# Reshaping a Nanobody Surface Against an Archaeal Glyoxalase-Family Protein

The target is a glyoxalase/bleomycin resistance protein/dioxygenase from the archaeon *Nitrososphaera viennensis*; the chain shown may be one domain of it. The binder is a nanobody, a single antibody domain that makes contact mainly through three loops, CDR1 to CDR3. Each round below placed mutations in the working design, the best version so far. Structures and binding effects alike are computed estimates, and only experiments could confirm them.

Target sequence: MSTKIFVNLPVKDLKKTMEFFGNLGFGFNPMFTDENAACMVISEDIYAMLLTEKFFKSFIPGREICDSSKSTESLVALSLESRAKVDEMIKKAVAAGGSEYREAQDYGWMYGRAFQDINGHIWKPFYADMDSAPEEMKKGSKATAGNLKKKKRVFQTFKYPDHPALAAASSFQLAMVLCDEEEDDAGAQACPLPLIPVTTSLMP

Starting binder sequence: QVQLQESGGGLVQAGGSLRLSCAASGNISGINSMGWYRQAPGKEREFVAGISGSYAQYADSVKGRFTISRDNAKNTVYLQMNSLKPEDTAVYYCAAADRSIMTEYWGQGTQVTVSS

Predicted starting complex, target first:
């Protein structure tokens, strides 16, 4: 059993938005897709619900939808398998009518870019090479060389405060969150913030 | 709980037609969409057609040959399958979705066999 996430995003034109993300390679679950909403499959248990603005507003009586042309409420970061996949997604997003948002961030072991979709929502594809990560992070990211286990985990759970390597992984998670506040500025080393206790929410 | 009962499957020659039916019963007030999937031997289950309100969707492999419709009074969805091909041979499953609780319901399946 696993928790699923359905991130609800308002869109101005549902058909055009489905075409945009379809061109990026995303699929849709047709049983939760109609003229008011589309269920975009990001991965197993991870979805984005693209809602017409009228339908989105029906869930937030008394509230207004954020004007994504002028402000940003959230960033959606997507881990990808390689730097080439990050570059490919940005190229496809621009070709489909989106735009690149700010310059690439390259920390050697982590590489990230961003695009605005046709609705103004910001997406941040990134790649993290855990084999090149700081020594502390390698303890939690090593995988067998076997075919079954060649993929690396993007996130590590940890028991705070026992592991500096997990602190570095949490700094990576904090960097994803803190990228909202960087706004083209020097916030990368601000990732020394104390660990976000993600593991405490997973423990009964 | 929602129960789905398929009917109308069978054996038909290539070029022929079949009409599948799926009746929904139980706590169906939350069902927003109904549709059909199919699974051929050794293959993964794949989407065929779905309907929500008047919004209909079709897999590319069946567009122009299959038509989905819904009778709300009977809580029944239909799949009209024309110009059938041997590659349409599969077990056809009725599916229903309740978006308010993010739940899918499945029928037991009905066999469709298209002989050449």
């Amino acid at each position: 059993m696993s928790t699923k996430i359905f991130v609800n995003l308002p869109v101005k034109d549902l058909k055009k938005t489905m075409e945009f993300f379809g061109n990026l390679g995303f699929g849709f679950n047709p049983m939760f897709t109609d003229e008011n909403a589309a269920c975009m499959v990001i991965s197993e248990d991870i979805y984005a619900m693209l809602l017409t603005e009228k339908f989105f507003k029906s869930f937030i009586p008394g509230r207004e939808i954020c004007d994504s042309s002028k402000s940003t409420e959230s960033l959606v970061a997507l881990s990808l398998e390689s730097r080439a996949k990050v570059d490919e997604m940005i190229k496809k997003a621009v070709a489909a009518g989106g735009s690149e948002y700010r310059e690439a961030q390259d920390y050697g072991w982590m590489y990230g870019r961003a695009f605005q979709d046709i609705n103004g929502h910001i997406w941040k594809p990134f790649y993290a090479d855990m084999d090149s990560a700081p020594e502390e992070m390698k303890k939690g990211s090593k995988a067998t060389a076997g075919n079954l286990k060649k993929k690396k985990r993007v996130f590590q759970t940890f028991k705070y405060p026992d592991h500096p390597a997990l602190a570095a992984a949490s700094s990576f998670q904090l960097a994803m969150v803190l990228c909202d506040e960087e706004e083209d500025d020097a916030g990368a080393q601000a990732c020394p913030l104390p660990l976000i206790p993600v593991t405490t929410s997973l423990m009964p | 709980q929602v129960q789905l009962q398929e009917s109308g499957g069978g054996l038909v020659q290539a070029g022929g037609s079949l009409r599948l039916s799926c009746a929904a019963s139980g706590n169906i007030s939350g069902i927003n969409s109904m549709g059909w999937y199919r699974q051929a031997p050794g293959k993964e289950r794949e989407f065929v057609a779905g309907i929500s309100g008047s919004y209909a969707q079709y897999a590319d492999s069946v567009k122009g040959r299959f038509t989905i419709s819904r009778d709300n009074a009977k809580n029944t969805v239909y799949l009209q399958m024309n110009s059938l091909k041997p590659e349409d041979t599969a077990v056809y499953y009725c599916a229903a979705a309740d978006r308010s609780i993010m739940t899918e319901y499945w029928g037991q399946g009905t066999q469709v066999t298209v002989s050449s």

Both chains are numbered sequentially, so binder numbers do not follow an antibody scheme.

## The site and the starting interface

The site centers on a target loop, N29 to E35. Beside it lie F6, N8, A37 and M49 on strands and F55 on a helix. The loop offers exposed backbone, the hydrophobic side chains of M31 and F32, and the acids D34 and E35.

In the starting model, binder S33 (CDR1) hydrogen-bonded to the backbone of target M31. In CDR2, S52 hydrogen-bonded to D34, Y55 lay against D34 and E35, and Q57 hydrogen-bonded to the backbone of P30 and T33. In CDR3, A97 met M31 and F32, R99 formed a salt bridge with D34 and touched F32 and F55, M102 sat against F6 and F32, and E104 against F32. Framework residues Y37 and F47 covered M31 and P30.

## Round 1: N32S + S52T + T103S

This round shortened N32 (CDR1), which grazed target M31; added a methyl group to S52 (CDR2), which hydrogen-bonded to D34; and trimmed T103 (CDR3), which lightly met F32. For the N32S + S52T + T103S variant, the predicted strength of binding shrank, and the working design stayed as it was. T52 still touched D34 but without the hydrogen bond, S32 lost its contact, and R99 no longer reached F55. The lost polar contact with D34 may have contributed.

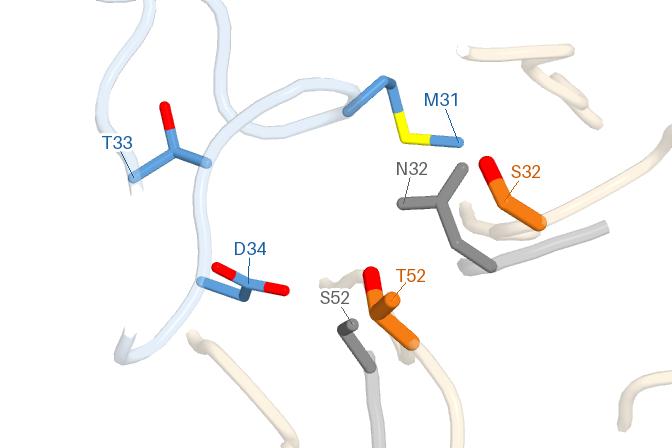
Close-up of S52T and N32S near target residues M31, T33 and D34, with the old side chains in gray, the new ones in orange and the target in blue. Throughout, dashed lines are the polar contacts of just the one model drawn; the text counts only contacts that most of the models share.

## Round 2: N32Y + Y55R + R99K

Here N32, at the edge of M31, became tyrosine; Y55, against D34 and E35, became arginine; and R99, the salt-bridge partner of D34, became lysine. The binder bearing N32Y + Y55R + R99K was predicted to stick to the target worse than the working design, which was kept. The model did not place the new side chains reliably. Positive charge at 55 and 99 should suit the acidic D34, so charge alone does not explain the result.

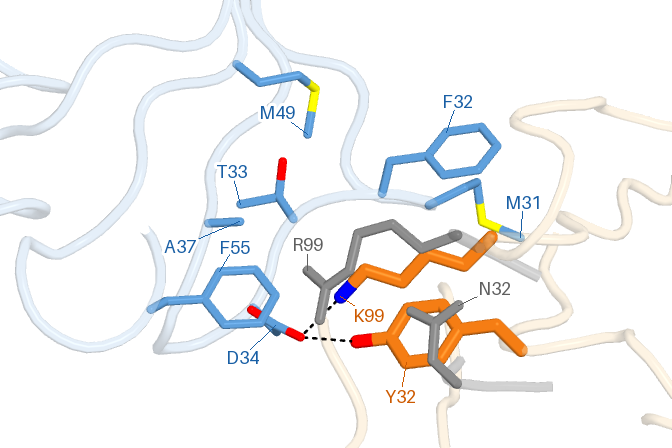
Close-up of R99K and N32Y, with target residues including M31, F32, D34 and F55.

## Round 3: G35R + Y55E + A96Y

G35 (CDR1) and A96 (CDR3), both small and lightly touching M31, became arginine and tyrosine. Y55, beside D34 and E35, became glutamate. Swapped into the working design, the G35R + Y55E + A96Y change was predicted to impair binding severely, and it was dropped. No trustworthy set of new contacts emerged. One plausible factor is charge: E55 would bring a negative group towards two target acids.

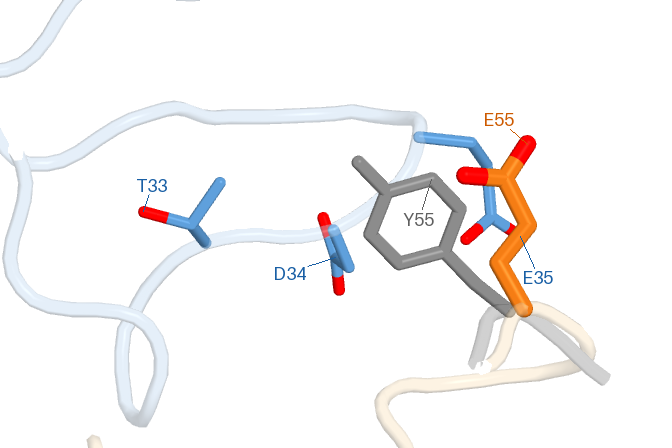
Close-up of Y55E, laid onto the earlier design's pose, near target residues T33, D34 and E35.

## Round 4: D98M + R99W

Two neighbors in CDR3 changed. D98, which brushed F32, became methionine, and R99, with its salt bridge to D34 and contacts to F32 and F55, became tryptophan. When D98M + R99W was introduced into the working design, predicted binding improved, and both mutations were carried forward. W99 now hydrogen-bonded to the backbone of M31 and lay across M31, F32, T33 and D34, while S52 lost its close contacts with D34. The broad aromatic side chain probably covered more of the loop than arginine had, enough to offset the lost salt bridge.

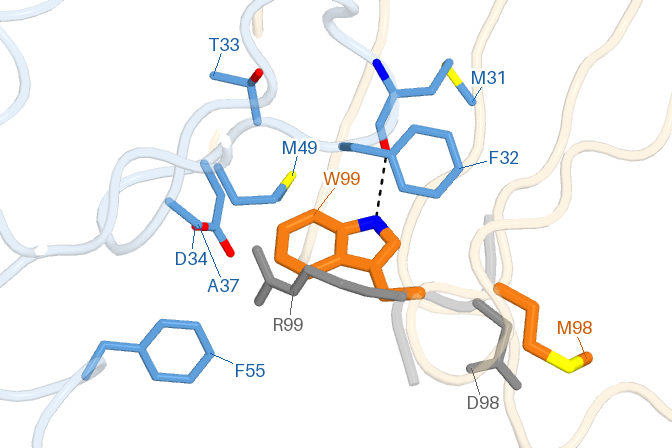
Close-up of R99W and D98M, with target residues including M31, F32, T33 and D34.

## Round 5: S52R + Q57L + M98V

S52, now only close to D34, became arginine; Q57 (CDR2), hydrogen-bonded to the backbone of P30 and T33, became leucine; and M98, lightly touching F32, became valine. With S52R + Q57L + M98V in place, the binder plausibly bound the target worse, by prediction, and the working design stood. R52 did form a salt bridge with D34, and E104 gained contact with M31. L57 still covered P30 but, being nonpolar, could not replace glutamine's hydrogen bonds, a likely cost.

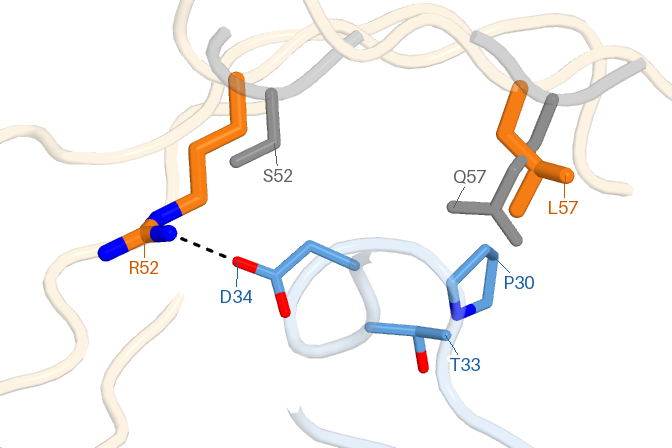
Close-up of Q57L and S52R near target residues P30, T33 and D34.

## Round 6: Q57W + W99Y

Q57, bonded to the backbone of P30 and T33, became tryptophan. W99, spread over M31 to D34, became tyrosine, a smaller aromatic. For the Q57W + W99Y variant, the predicted strength of binding shrank sharply, and neither mutation was kept. The modelled interface was too uncertain to read contact by contact. Losing glutamine's amide and tryptophan's larger surface together may explain the drop, but the two effects cannot be separated.

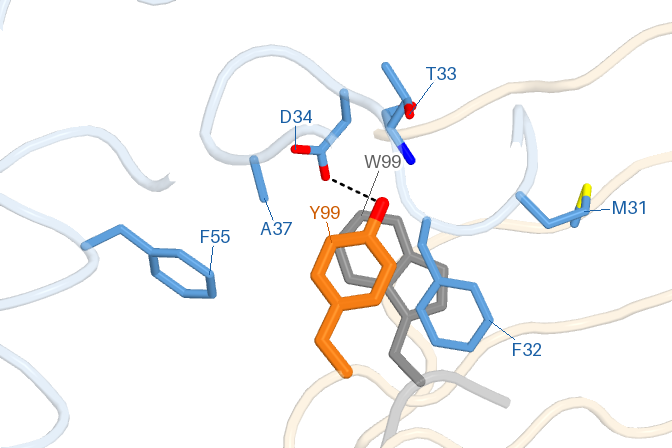
Close-up of W99Y, with target residues including M31, F32, T33 and D34.

## Round 7: Q57N + S100G

Q57 became asparagine, which keeps the amide on a shorter side chain. S100 (CDR3), which had no lasting contact with the target, became glycine. The binder bearing Q57N + S100G was predicted to stick to the target worse than the working design, which remained unchanged. N57 only grazed P30 and made neither backbone hydrogen bond, although S52 regained its bond to D34. The shorter side chain probably fell short of the loop.

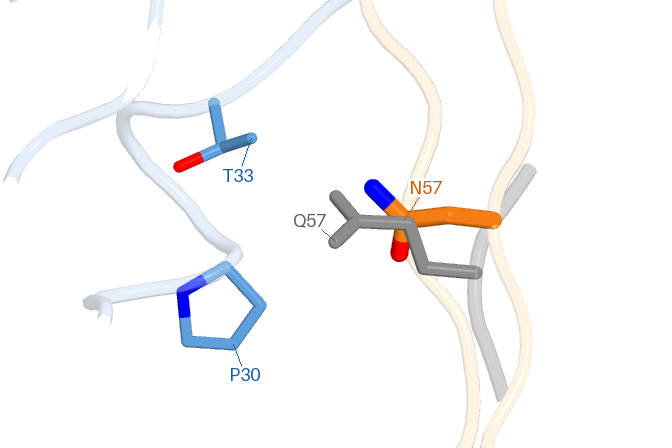
Close-up of Q57N near target residues P30 and T33.

## Round 8: Y55V + W99R + M102F

Y55, against D34 and E35, became valine; W99 returned to arginine; and M102 (CDR3), against F6 and F32, became phenylalanine. Swapped into the working design, the Y55V + W99R + M102F change was predicted to impair binding greatly, and it was set aside. R99 recovered its salt bridge with D34 and touched F32, A37, M49 and F55, while F102 met F6 and M49. V55 made no lasting contact, so the loss of aromatic surface there may have mattered.

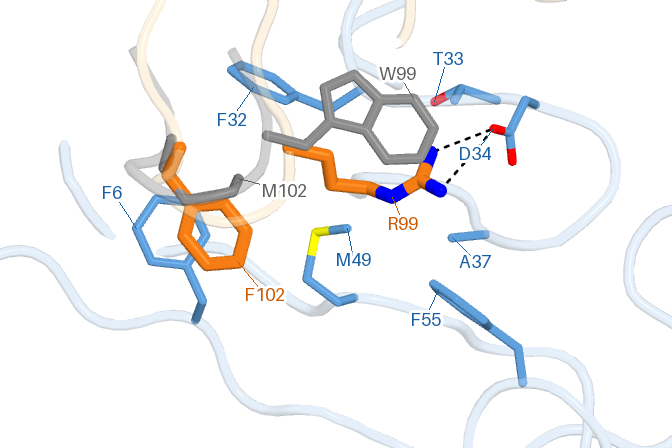
Close-up of W99R and M102F, with target residues including F6, F32, D34 and M49.

## Round 9: S33G + Y55P + A97G

S33, hydrogen-bonded to the backbone of M31, became glycine. Y55, beside D34 and E35, became proline, and A97 (CDR3), against M31 and F32, became glycine. When S33G + Y55P + A97G was introduced into the working design, predicted binding declined steeply, and the earlier version was retained. The new arrangement could not be modelled with confidence. All three mutations removed side-chain groups that had faced the loop, a reasonable but unproven explanation.

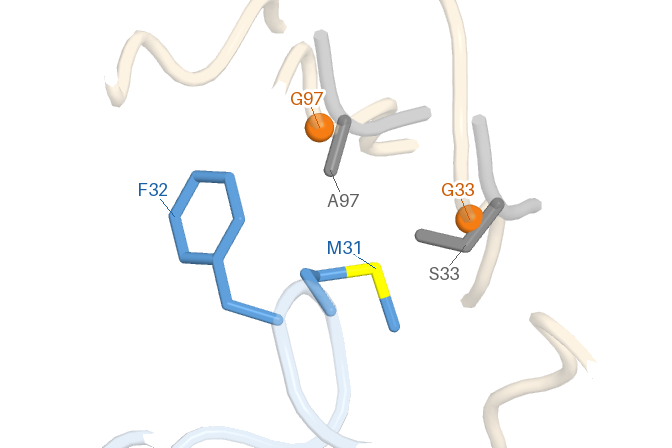
Close-up of A97G and S33G near target residues M31 and F32.

## Round 10: Y55W + A96L + M98D

Y55, against D34 and E35, became tryptophan. A96, at the edge of M31, became leucine, and M98, beside F32, reverted to aspartate. With Y55W + A96L + M98D in place, the binder plausibly bound the target better, by prediction, and all three mutations were carried forward. W55 kept the contacts with D34 and E35 and added T33. S52 regained its hydrogen bond to D34, and W99 reached A37. The larger aromatic at 55 likely helped, though the three changes were not tested apart.

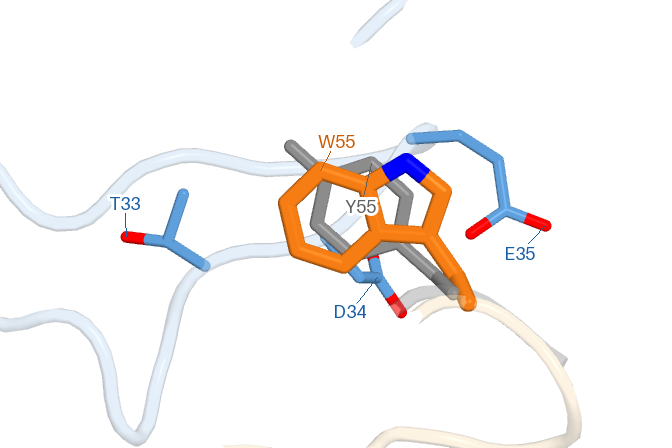
Close-up of Y55W, with the old binder laid onto the new pose, near target residues T33, D34 and E35.

## Round 11: S33P + A95F + I101Y

S33, bonded to the backbone of M31, became proline. A95 (CDR3), lightly touching M31, became phenylalanine, and I101, without lasting target contact, became tyrosine. For the S33P + A95F + I101Y variant, the predicted strength of binding shrank, and the working design was kept. F95 did settle against M31, and other contacts appeared there, but W99 lost its bond to the M31 backbone and E104 its bond to N29. P33 lacks serine's hydroxyl, so the loss of polar contacts probably outweighed the added hydrophobic ones.

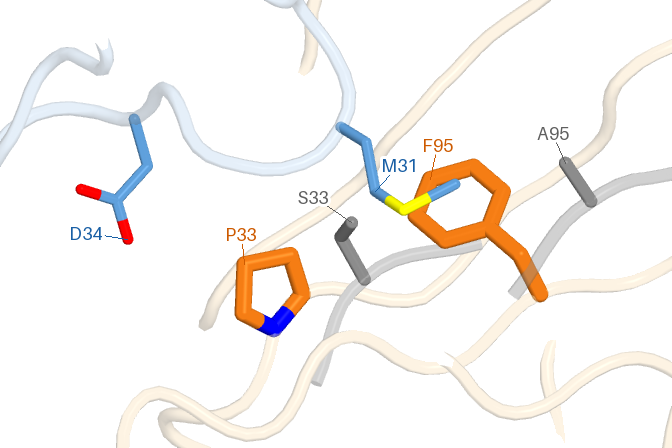
Close-up of S33P and A95F near target residues M31 and D34.

## Round 12: M34G + S52F + M102D

M34 (CDR1), near M31, became glycine; S52, hydrogen-bonded to D34, became phenylalanine; and M102, against F6 and F32, became aspartate. The binder bearing M34G + S52F + M102D was predicted to stick to the target far worse than the working design, which stood. Its contacts could not be assigned reliably. A charged group at 102, where the neighbors are hydrophobic, is one likely problem.

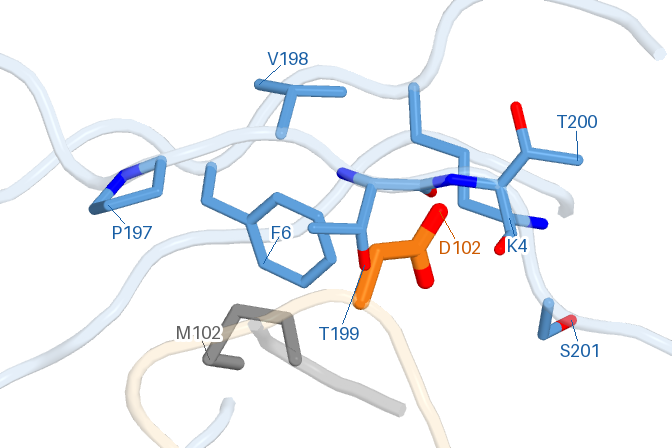
Close-up of M102D, laid onto the earlier design's pose, with target residues including F6, P197 and V198.

## Round 13: Y58F + A95V + M102Y

Y58 (CDR2), with no lasting target contact, became phenylalanine. A95, grazing M31, became valine, and M102, against F6 and F32, became tyrosine. Swapped into the working design, the Y58F + A95V + M102Y change was predicted to boost binding, and all three mutations were carried forward. V95 now rested on M31, and Y102 met F6 and M49. Extra nonpolar surface at 95 and an aromatic ring at 102 both suit these neighbors, but neither can be credited alone.

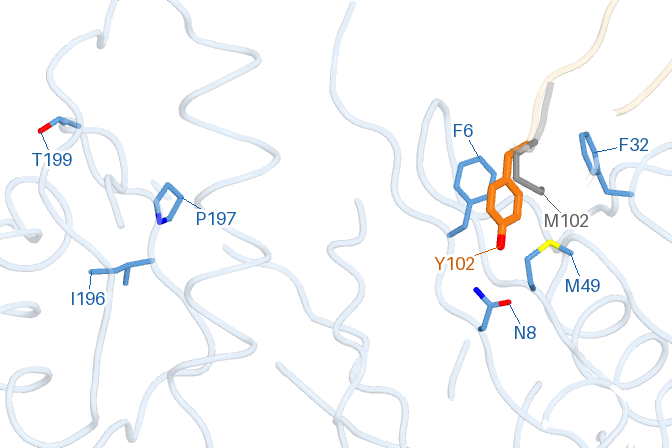
Close-up of M102Y, with target residues including F6, F32 and M49.

## Round 14: W55F + Q57R + T103K

W55, against T33, D34 and E35, became phenylalanine. Q57, bonded to the backbone of P30 and T33, became arginine, and T103, near F32, became lysine. When W55F + Q57R + T103K was introduced into the working design, predicted binding declined, and the mutations were not kept. F55 no longer touched T33, and R57 lay against T33 without glutamine's hydrogen bonds. The smaller aromatic and the missing amide may both have contributed.

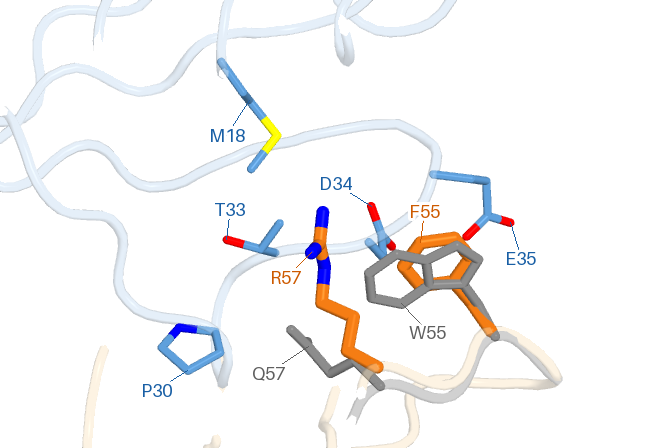
Close-up of W55F and Q57R, with target residues including P30, T33, D34 and E35.

## Round 15: S33Q + Y102I + E104A

S33, bonded to the backbone of M31, became glutamine. Y102, against F6 and M49, became isoleucine, and E104, hydrogen-bonded to N29 and touching F32, became alanine. With S33Q + Y102I + E104A in place, the binder plausibly bound the target far worse, by prediction, and the working design was unchanged. The whole pose shifted. Q33 gained hydrogen bonds to the backbone of P30, M31 and T33, but A104 lost the bond to N29, and I102 offered no aromatic ring. Those losses may have outweighed the gains at 33.

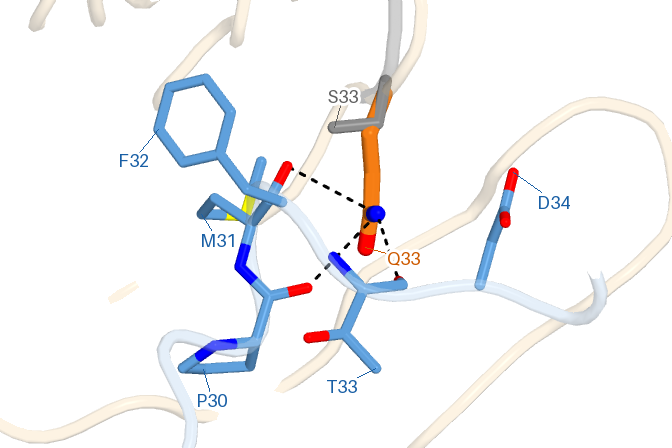
Close-up of S33Q, with the old binder laid onto the new pose, near target residues P30, M31, T33 and D34.

## The final design

The version from round 13 was the best overall, with predicted binding far better than the start. It differs by Y55W, Y58F, A95V, A96L, R99W and M102Y; position 98 is aspartate again.

Final binder sequence: QVQLQESGGGLVQAGGSLRLSCAASGNISGINSMGWYRQAPGKEREFVAGISGSWAQFADSVKGRFTISRDNAKNTVYLQMNSLKPEDTAVYYCVLADWSIYTEYWGQGTQVTVSS

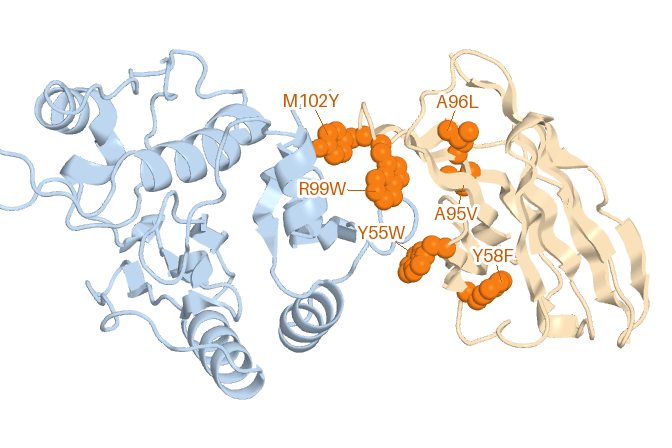
The whole final complex, with the target in pale blue, the binder in pale orange and the side chains that differ from the start as orange spheres.

## What this target wants from a binder

The predictions favor a binder that lays large aromatics over the N29–E35 loop while keeping small polar anchors around them. At 99, tryptophan was in every improved version; arginine and lysine offered charge, and tyrosine a smaller ring, but none fared as well in the combinations tried. At 55, tryptophan was likewise favored, while phenylalanine, valine, proline, arginine and glutamate all appeared in weaker variants.

Position 57 gives the most consistent lesson: keep glutamine. Leucine, tryptophan, asparagine and arginine each came with a decline, and none was modelled making its two backbone hydrogen bonds. Serine is the safer choice at 33 and 52, where every replacement came in a losing combination, even those that gained polar contacts. E104 is worth keeping for its contacts with N29 and F32, though it was tested only once.

Near M31, valine at 95 looks favorable, and alanine at 97 is best left alone. At 102, facing F6 and M49, tyrosine is preferred and aspartate looks unsuitable; phenylalanine and isoleucine failed only alongside other changes. A new salt bridge with D34 is not enough by itself: arginine at 52 or 99 made one and still lost ground overall. Because mutations were always tested together, these are preferences to check one at a time, not settled rules.